# Fitting an antibody to ribosomal protein S17-3

How does an antibody grip a surface where oily side chains lie beside charged ones? Covering a hydrophobic patch is usually favorable, but covering a charge strips away its water, and the binder must offer something in return. That is the problem posed by the 40S ribosomal protein S17-3 of land plants. All structures and binding outcomes here are computed, not measured.

The target sequence: MGRVRTKTVKKSSRQVIERYYSRMTLDFHTNKKVLEEVAIIPSKRLRNKIAGFSTHLMKRIQKGPVRGISLKLQEED

The starting antibody Fv: VH: QVQLKESGPDLVQPSQTLSLTCTVSGFSQTKAGVHWVRQPPGKGLEWVGTLYSSGSTAYNSALKSRLSISRDTSKNQVFLKLSSLETEDTAMYYCTRLYFDILTGERFSYWGQGTSVTVSS VL: DIQMTQTTSSLSASLGDRVTFSCRASQDISRNVNWYQQKPDGTVKLLIFYASSLRSGVPSRFSGSGSGTDYSLTIANLEQEDFATYFCQQDWTPPWTFGSGTKLEIK

HC and LC mark the antibody's heavy and light chains, and residues without a chain label belong to the target. Numbering runs sequentially along each chain and follows no antibody scheme. Each variant is made from the best design so far, called the parent sequence.

## 1. Three aromatics and a serine

What happens if we change HC tyrosine 52 to tryptophan, HC serine 53 to alanine, HC phenylalanine 100 to arginine and LC tryptophan 92 to tyrosine? HC Tyr52 rests on Glu37, which HC Ser53 grazes. HC Phe100 lies against Arg19, Tyr20 and Ala39, and LC Trp92 meets Tyr21 and Ser22.

Predicted binding is far weaker, and no reliable complex emerges. An arginine beside Arg19 plausibly trades packing for repulsion, though any of the four substitutions could contribute.

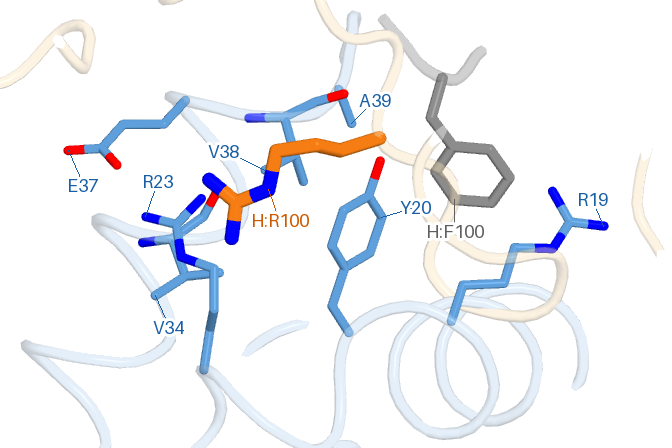
HC phenylalanine 100 to arginine is overlaid on the parent pose near Arg19, Tyr20 and Ala39, with the old side chain gray, the new one orange and target residues blue. Only one of the repeated predictions is pictured each time, with dashes for its possible hydrogen bonds; the text counts only contacts that most of the models share.

## 2. CDR-H1 and CDR-L2

HC Ala32 and HC Gly33 make no steady target contact, while LC Tyr50 leans on Arg19. What comes of changing HC alanine 32 to tyrosine, HC glycine 33 to alanine and LC tyrosine 50 to leucine?

The result is much weaker predicted binding, without a trustworthy pose. Added bulk may distort the HC loop, or the lost ring may matter.

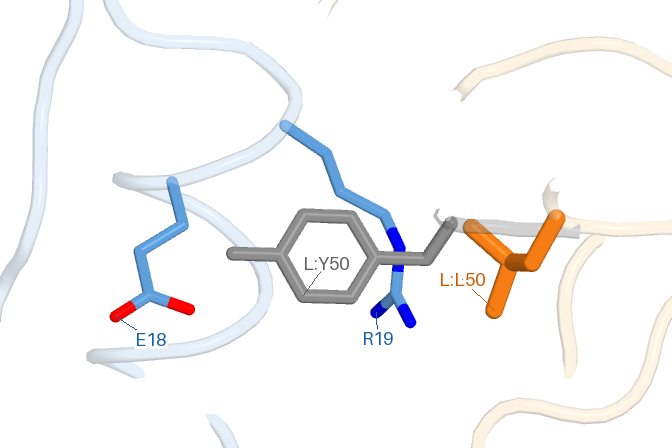
LC tyrosine 50 to leucine is shown beside Glu18 and Arg19.

## 3. Three small HC residues

Suppose we change HC serine 54 to tyrosine, HC alanine 58 to asparagine and HC serine 109 to aspartate. Only HC Ser54 has a steady contact, a hydrogen bond to Glu37. Which way does the prediction move?

Predicted binding is stronger, and this becomes the parent sequence. The pose shifts: HC Tyr54 lies against Tyr20, Arg23 and Val38, while HC Asn58 and HC Trp47 reach Leu73. HC Asp109 finds no steady partner. The broader packing probably helps, but no single substitution can take the credit.

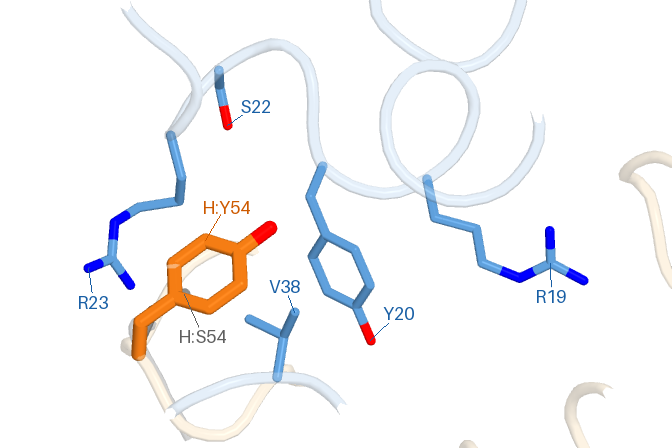
HC serine 54 to tyrosine is shown near Tyr20, Arg23 and Val38, with the old binder overlaid on the new pose.

## 4. Three carboxylates

How does this largely basic target respond to HC serine 56 to aspartate, HC phenylalanine 100 to aspartate and LC tryptophan 92 to glutamate? In the current pose, HC Ser56 grazes Ser22, HC Phe100 sits among Val16, Arg19, Tyr20 and Ala39, and LC Trp92 covers Lys11 and Gln15.

Binding is predicted to be far weaker, with no dependable pose. Opposite charge apparently cannot stand in for the packing of two large rings.

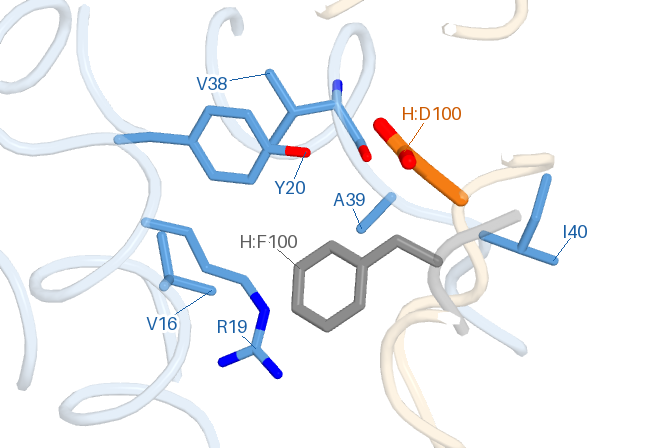
HC phenylalanine 100 to aspartate is overlaid on the parent pose near Val16, Arg19 and Tyr20.

## 5. CDR-H2 and both third loops

Now take HC asparagine 58 to alanine, HC phenylalanine 100 to leucine, HC leucine 103 to glutamate and LC tryptophan 96 to leucine. The old residues touch, respectively, Leu73, the patch around Tyr20, Pro42 with Leu46, and Arg19. What would you expect?

Predicted binding is much weaker, and the antibody cannot be placed reliably. Three side chains shrink and a charge is introduced opposite a nonpolar patch, so lost hydrophobic contact is a likely cause.

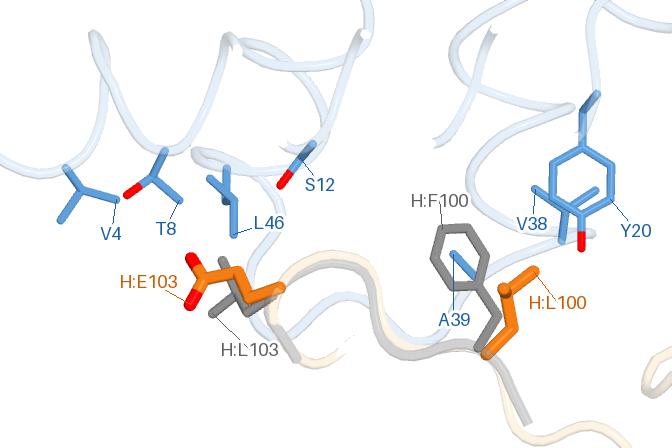
HC phenylalanine 100 to leucine and HC leucine 103 to glutamate are overlaid on the parent pose near Tyr20, Ala39 and Leu46.

## 6. HC position 58

HC Asn58 rests against Leu73. What does HC asparagine 58 to valine do by itself?

It gives stronger predicted binding and is carried forward. Yet HC Val58 only brushes Leu73 and Gln74. Elsewhere, LC Trp92 gains contact with Arg14, while HC Lys64 loses a hydrogen bond to the Glu75 backbone and LC Trp96 leaves Arg19. These contacts do not clearly explain the gain; perhaps valine costs less to remove from water beside a leucine.

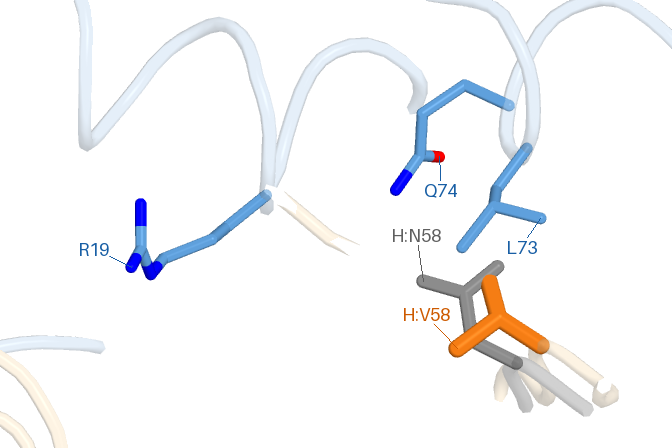
HC asparagine 58 to valine is shown with Arg19, Leu73 and Gln74.

## 7. HC position 54

HC Tyr54 now lies against Arg23 and Val38. What if we change only HC tyrosine 54 to serine?

Predicted binding is weaker, so the tyrosine stays. Serine still touches Arg23 but misses Val38, and LC Asn32 loses its hydrogen bond to Lys11. Although other contacts appear elsewhere, this isolated substitution suggests that the ring's reach is useful.

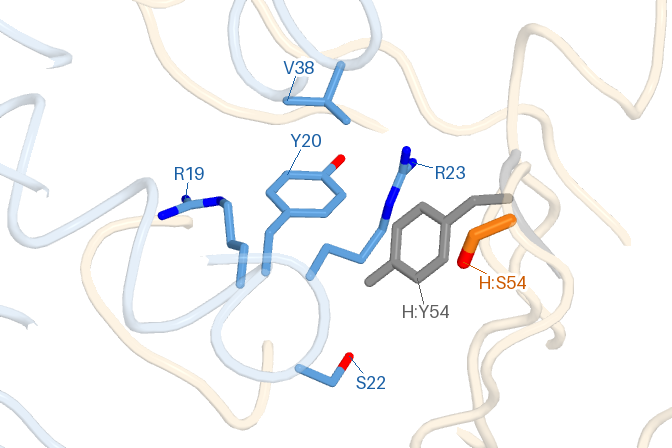
HC tyrosine 54 to serine is shown with Tyr20, Arg23 and Val38.

## 8. Two tyrosines and a proline

Consider HC tyrosine 52 to arginine, HC tyrosine 54 to phenylalanine and LC proline 95 to glycine. HC Tyr52 touches Tyr20, HC Tyr54 touches Arg23 and Val38, and LC Pro95 touches Leu73. How does the combination fare?

With stronger predicted binding, it becomes the parent sequence. HC Arg52 lies along Arg19 and Tyr20 and hydrogen-bonds to the latter. HC Phe54 spans Tyr20, Arg23, Glu37 and Val38. LC Gly95 scarcely reaches Leu73, but neighboring LC Pro94 settles onto Glu18 and Arg19. A closer fit around Arg19 and Tyr20 may explain the joint gain.

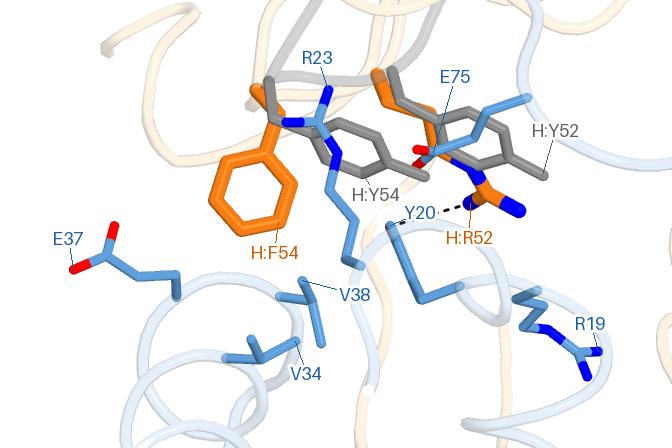
HC tyrosine 54 to phenylalanine and HC tyrosine 52 to arginine are shown with Arg19, Tyr20, Arg23 and Val38.

## 9. Polar groups in CDR-H2

What about HC arginine 52 to glutamine, HC phenylalanine 54 to tyrosine and HC valine 58 to asparagine? The first two hold the contacts around Tyr20 just described, and HC Val58 now rests on Leu73 and Glu75.

This variant's predicted binding is far weaker. HC Gln52 only skims the target, and HC Tyr54 keeps Tyr20 and Arg23 but not Glu37 or Val38. HC Asn58 adds a hydrogen bond to the Leu73 backbone. Looser contact at HC 52 and reversal of the favorable valine substitution probably outweigh that bond.

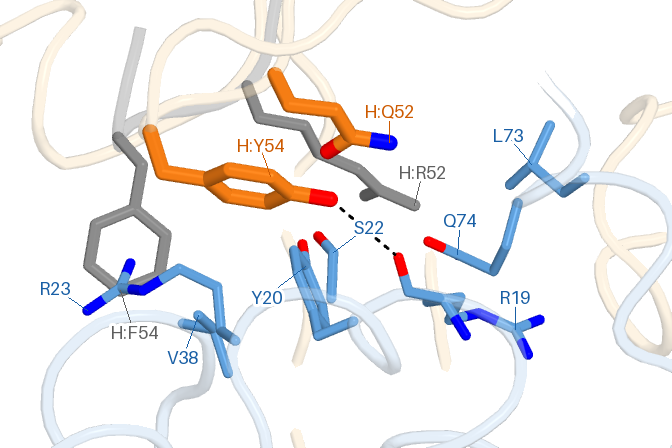
HC phenylalanine 54 to tyrosine and HC arginine 52 to glutamine are shown with Arg19, Tyr20 and Arg23.

## 10. Two substitutions on each chain

Next come HC arginine 52 to lysine, HC phenylalanine 54 to tyrosine, LC serine 30 to proline and LC threonine 93 to serine. Both HC residues touch Tyr20, LC Ser30 hydrogen-bonds to Lys11, and LC Thr93 grazes Glu18 and Arg19. Where does this leave us?

Predicted binding is stronger, and all four enter the parent sequence. HC Lys52 hydrogen-bonds to the Arg19 backbone while resting on Tyr20. HC Tyr54 touches Tyr20 and Arg23 and hydrogen-bonds to Glu75. LC Pro30 retains only the backbone bond to Lys11, and LC Ser93 remains peripheral. The new HC bonds are a plausible, though unisolated, cause.

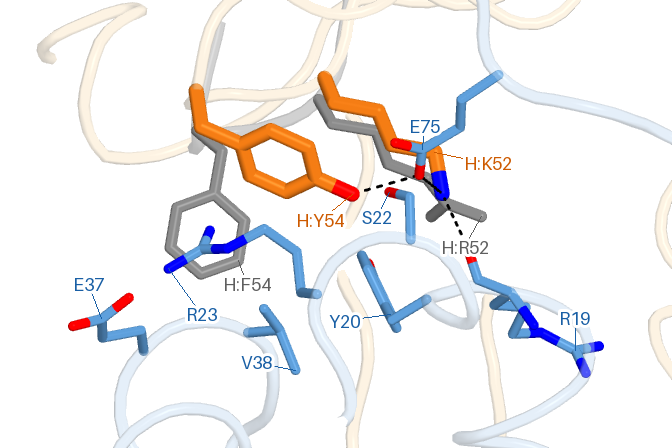
HC phenylalanine 54 to tyrosine and HC arginine 52 to lysine are shown with Arg19, Tyr20, Arg23 and Glu75.

## 11. Four positions across three loops

What follows from HC threonine 57 to isoleucine, HC tyrosine 99 to phenylalanine, LC aspartate 91 to glutamate and LC proline 94 to alanine? HC Thr57 and LC Asp91 bond through their backbones to Glu76 and Arg19, respectively. HC Tyr99 touches Ile40, and LC Pro94 touches Glu18, Arg19 and Leu73.

Predicted binding is essentially unchanged, and the parent sequence stays. Both HC contacts survive, presumably because neither needs the hydroxyl removed. LC Glu91 adds hydrogen bonds to Gln15, while LC Ala94 exchanges packing for a backbone bond to Arg19. Gains and losses may cancel.

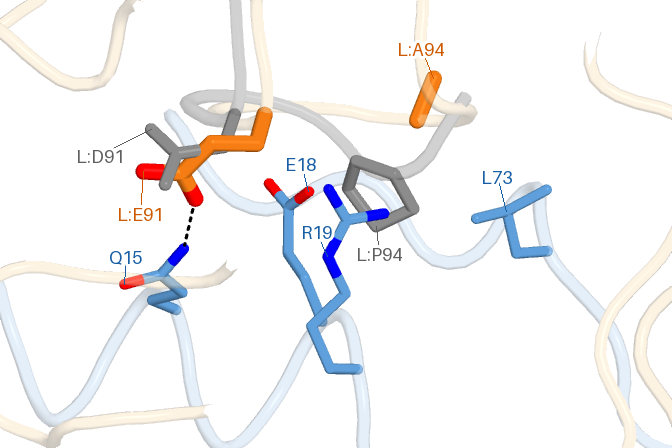
LC proline 94 to alanine and LC aspartate 91 to glutamate are shown with Gln15, Glu18, Arg19 and Leu73.

## 12. HC positions 55, 56 and 100

HC Gly55 has no steady contact, HC Ser56 touches Glu75, and HC Phe100 sits by Val16 and Tyr20. What if we change HC glycine 55 to glutamate, HC serine 56 to glycine and HC phenylalanine 100 to methionine?

Far weaker binding is predicted, with no convincing pose. Flexible methionine may be a poor replacement for a flat ring, although moving a glycine could also reshape CDR-H2.

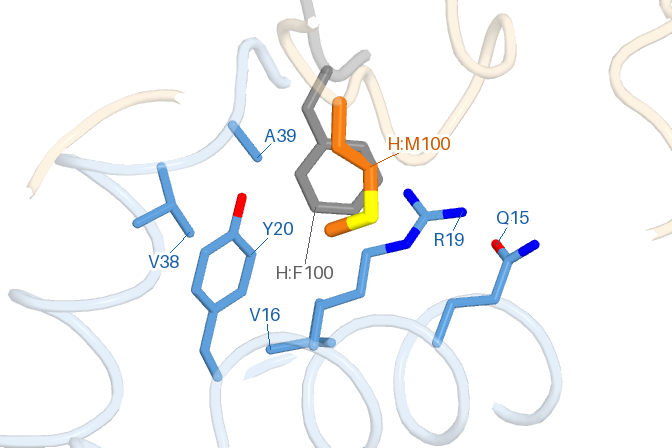
HC phenylalanine 100 to methionine is shown with Val16, Arg19, Tyr20 and Ala39.

## 13. CDR-H2 and LC position 92

Try HC lysine 52 to tyrosine, HC serine 56 to asparagine, HC valine 58 to alanine and LC tryptophan 92 to phenylalanine. The old residues contact, respectively, Arg19 and Tyr20, Glu75, Leu73 and Glu75, and Lys11. What is your guess?

Predicted binding is much weaker. LC Phe92 still covers Lys11, and HC Asn56 bonds to Ser22. However, HC Tyr52 lacks the bond to Arg19, HC Ala58 loses steady contact, and the bonds from HC Tyr54 to Glu75 and HC Thr57 to Glu76 disappear. A loosened hold on the target's C-terminal tail likely contributes.

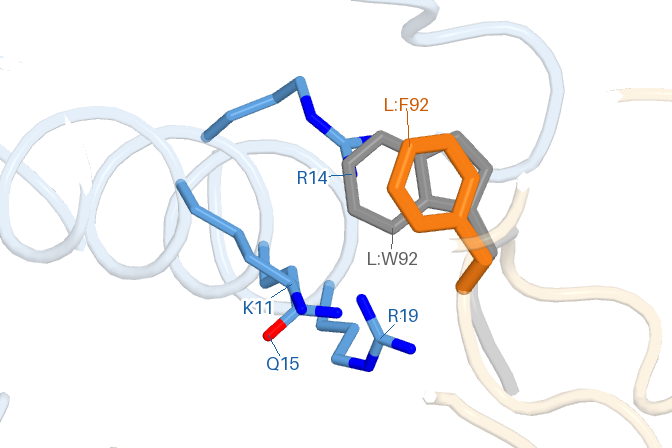
LC tryptophan 92 to phenylalanine is shown with Lys11, Arg14 and Gln15.

## 14. Rearranging charges

How does the site take HC lysine 52 to alanine, HC serine 56 to arginine, HC glutamate 106 to glutamine and LC asparagine 32 to serine? HC Lys52 bonds to the Arg19 backbone, HC Ser56 touches Glu75, HC Glu106 forms a salt bridge with Arg19, and LC Asn32 bonds to Lys11.

The prediction is far weaker binding, and no pose is reliable. Disturbing three polar contacts may cost more than an arginine near Glu75 could repay.

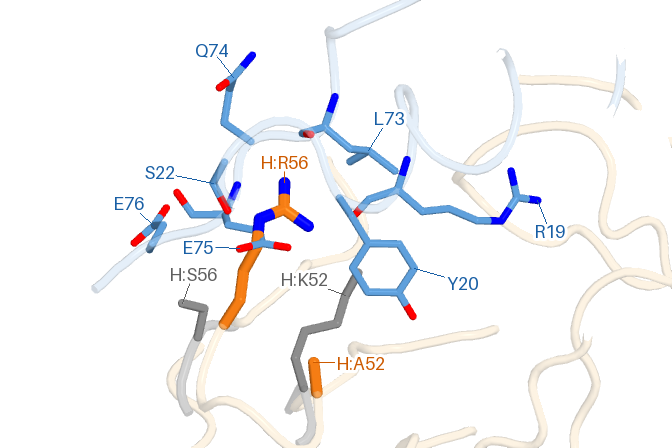
HC serine 56 to arginine and HC lysine 52 to alanine are overlaid on the parent pose near Arg19, Tyr20 and Glu75.

## 15. Four hydroxyl-bearing residues

HC Tyr54 bonds to Glu75, HC Tyr59 rests on Glu76, LC Tyr50 bonds to Lys11, and LC Ser93 grazes Glu18 and Arg19. What results from HC tyrosine 54 to phenylalanine, HC tyrosine 59 to leucine, LC tyrosine 50 to leucine and LC serine 93 to glycine?

Predicted binding is far weaker. HC Phe54 touches Arg23 and Val38 but not Tyr20 or Glu75, both leucines hardly reach their partners, and LC Gly93 has no steady contact. HC Trp47 also leaves Leu73. Since HC Phe54 appeared in a favorable variant, accumulated losses seem a likelier cause than that ring alone.

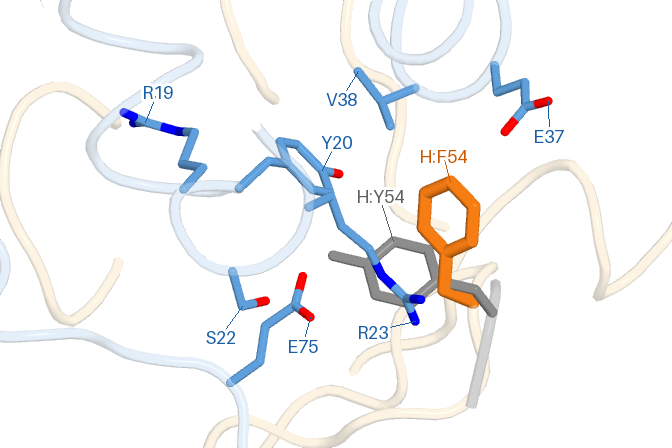
HC tyrosine 54 to phenylalanine is shown with Tyr20, Arg23, Val38 and Glu75.

## What does this target want from a binder?

Variant 10 is the best overall, with a confidently modelled interface and far stronger predicted binding than the start. It carries the new residues HC Lys52, HC Tyr54, HC Val58, HC Asp109, LC Pro30 and LC Ser93.

Its sequence: VH: QVQLKESGPDLVQPSQTLSLTCTVSGFSQTKAGVHWVRQPPGKGLEWVGTLKSYGSTVYNSALKSRLSISRDTSKNQVFLKLSSLETEDTAMYYCTRLYFDILTGERFDYWGQGTSVTVSS VL: DIQMTQTTSSLSASLGDRVTFSCRASQDIPRNVNWYQQKPDGTVKLLIFYASSLRSGVPSRFSGSGSGTDYSLTIANLEQEDFATYFCQQDWSPGWTFGSGTKLEIK

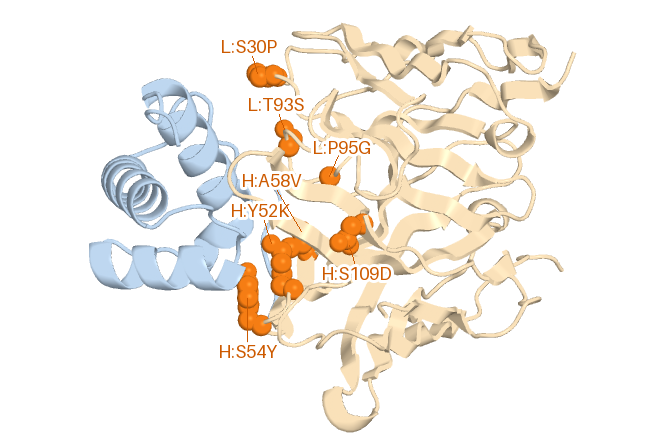
The whole final complex is shown with the target pale blue, the binder pale orange and side chains that differ from the start as orange spheres.

The predictions favor a hydrophobic CDR-H3. HC Phe100 sits among Val16, Arg19, Tyr20 and Ala39, HC Ile102 against Ile41 and Ile50, and HC Leu103 against Pro42 and Leu46. The first two also pair their backbones with that of Ile40.

In CDR-H2, they favor an aromatic ring at HC 54 and valine at HC 58, each supported by a single substitution. A long, basic hydrogen-bond donor at HC 52 also looks useful, though it appears only in combinations. The target's charges meet polar partners: Arg19 pairs with HC Glu106, Glu76 with HC Lys64, Glu75 with HC Tyr54, and Lys11 with LC Asn32 and LC Tyr50.

Every variant replacing HC Phe100 loses a reliable pose, although each carries other substitutions too. The predictions therefore favor keeping that ring, and avoiding charges against the hydrophobic patch, very small side chains at HC 52, 54 and 58, and the removal of several polar partners at once.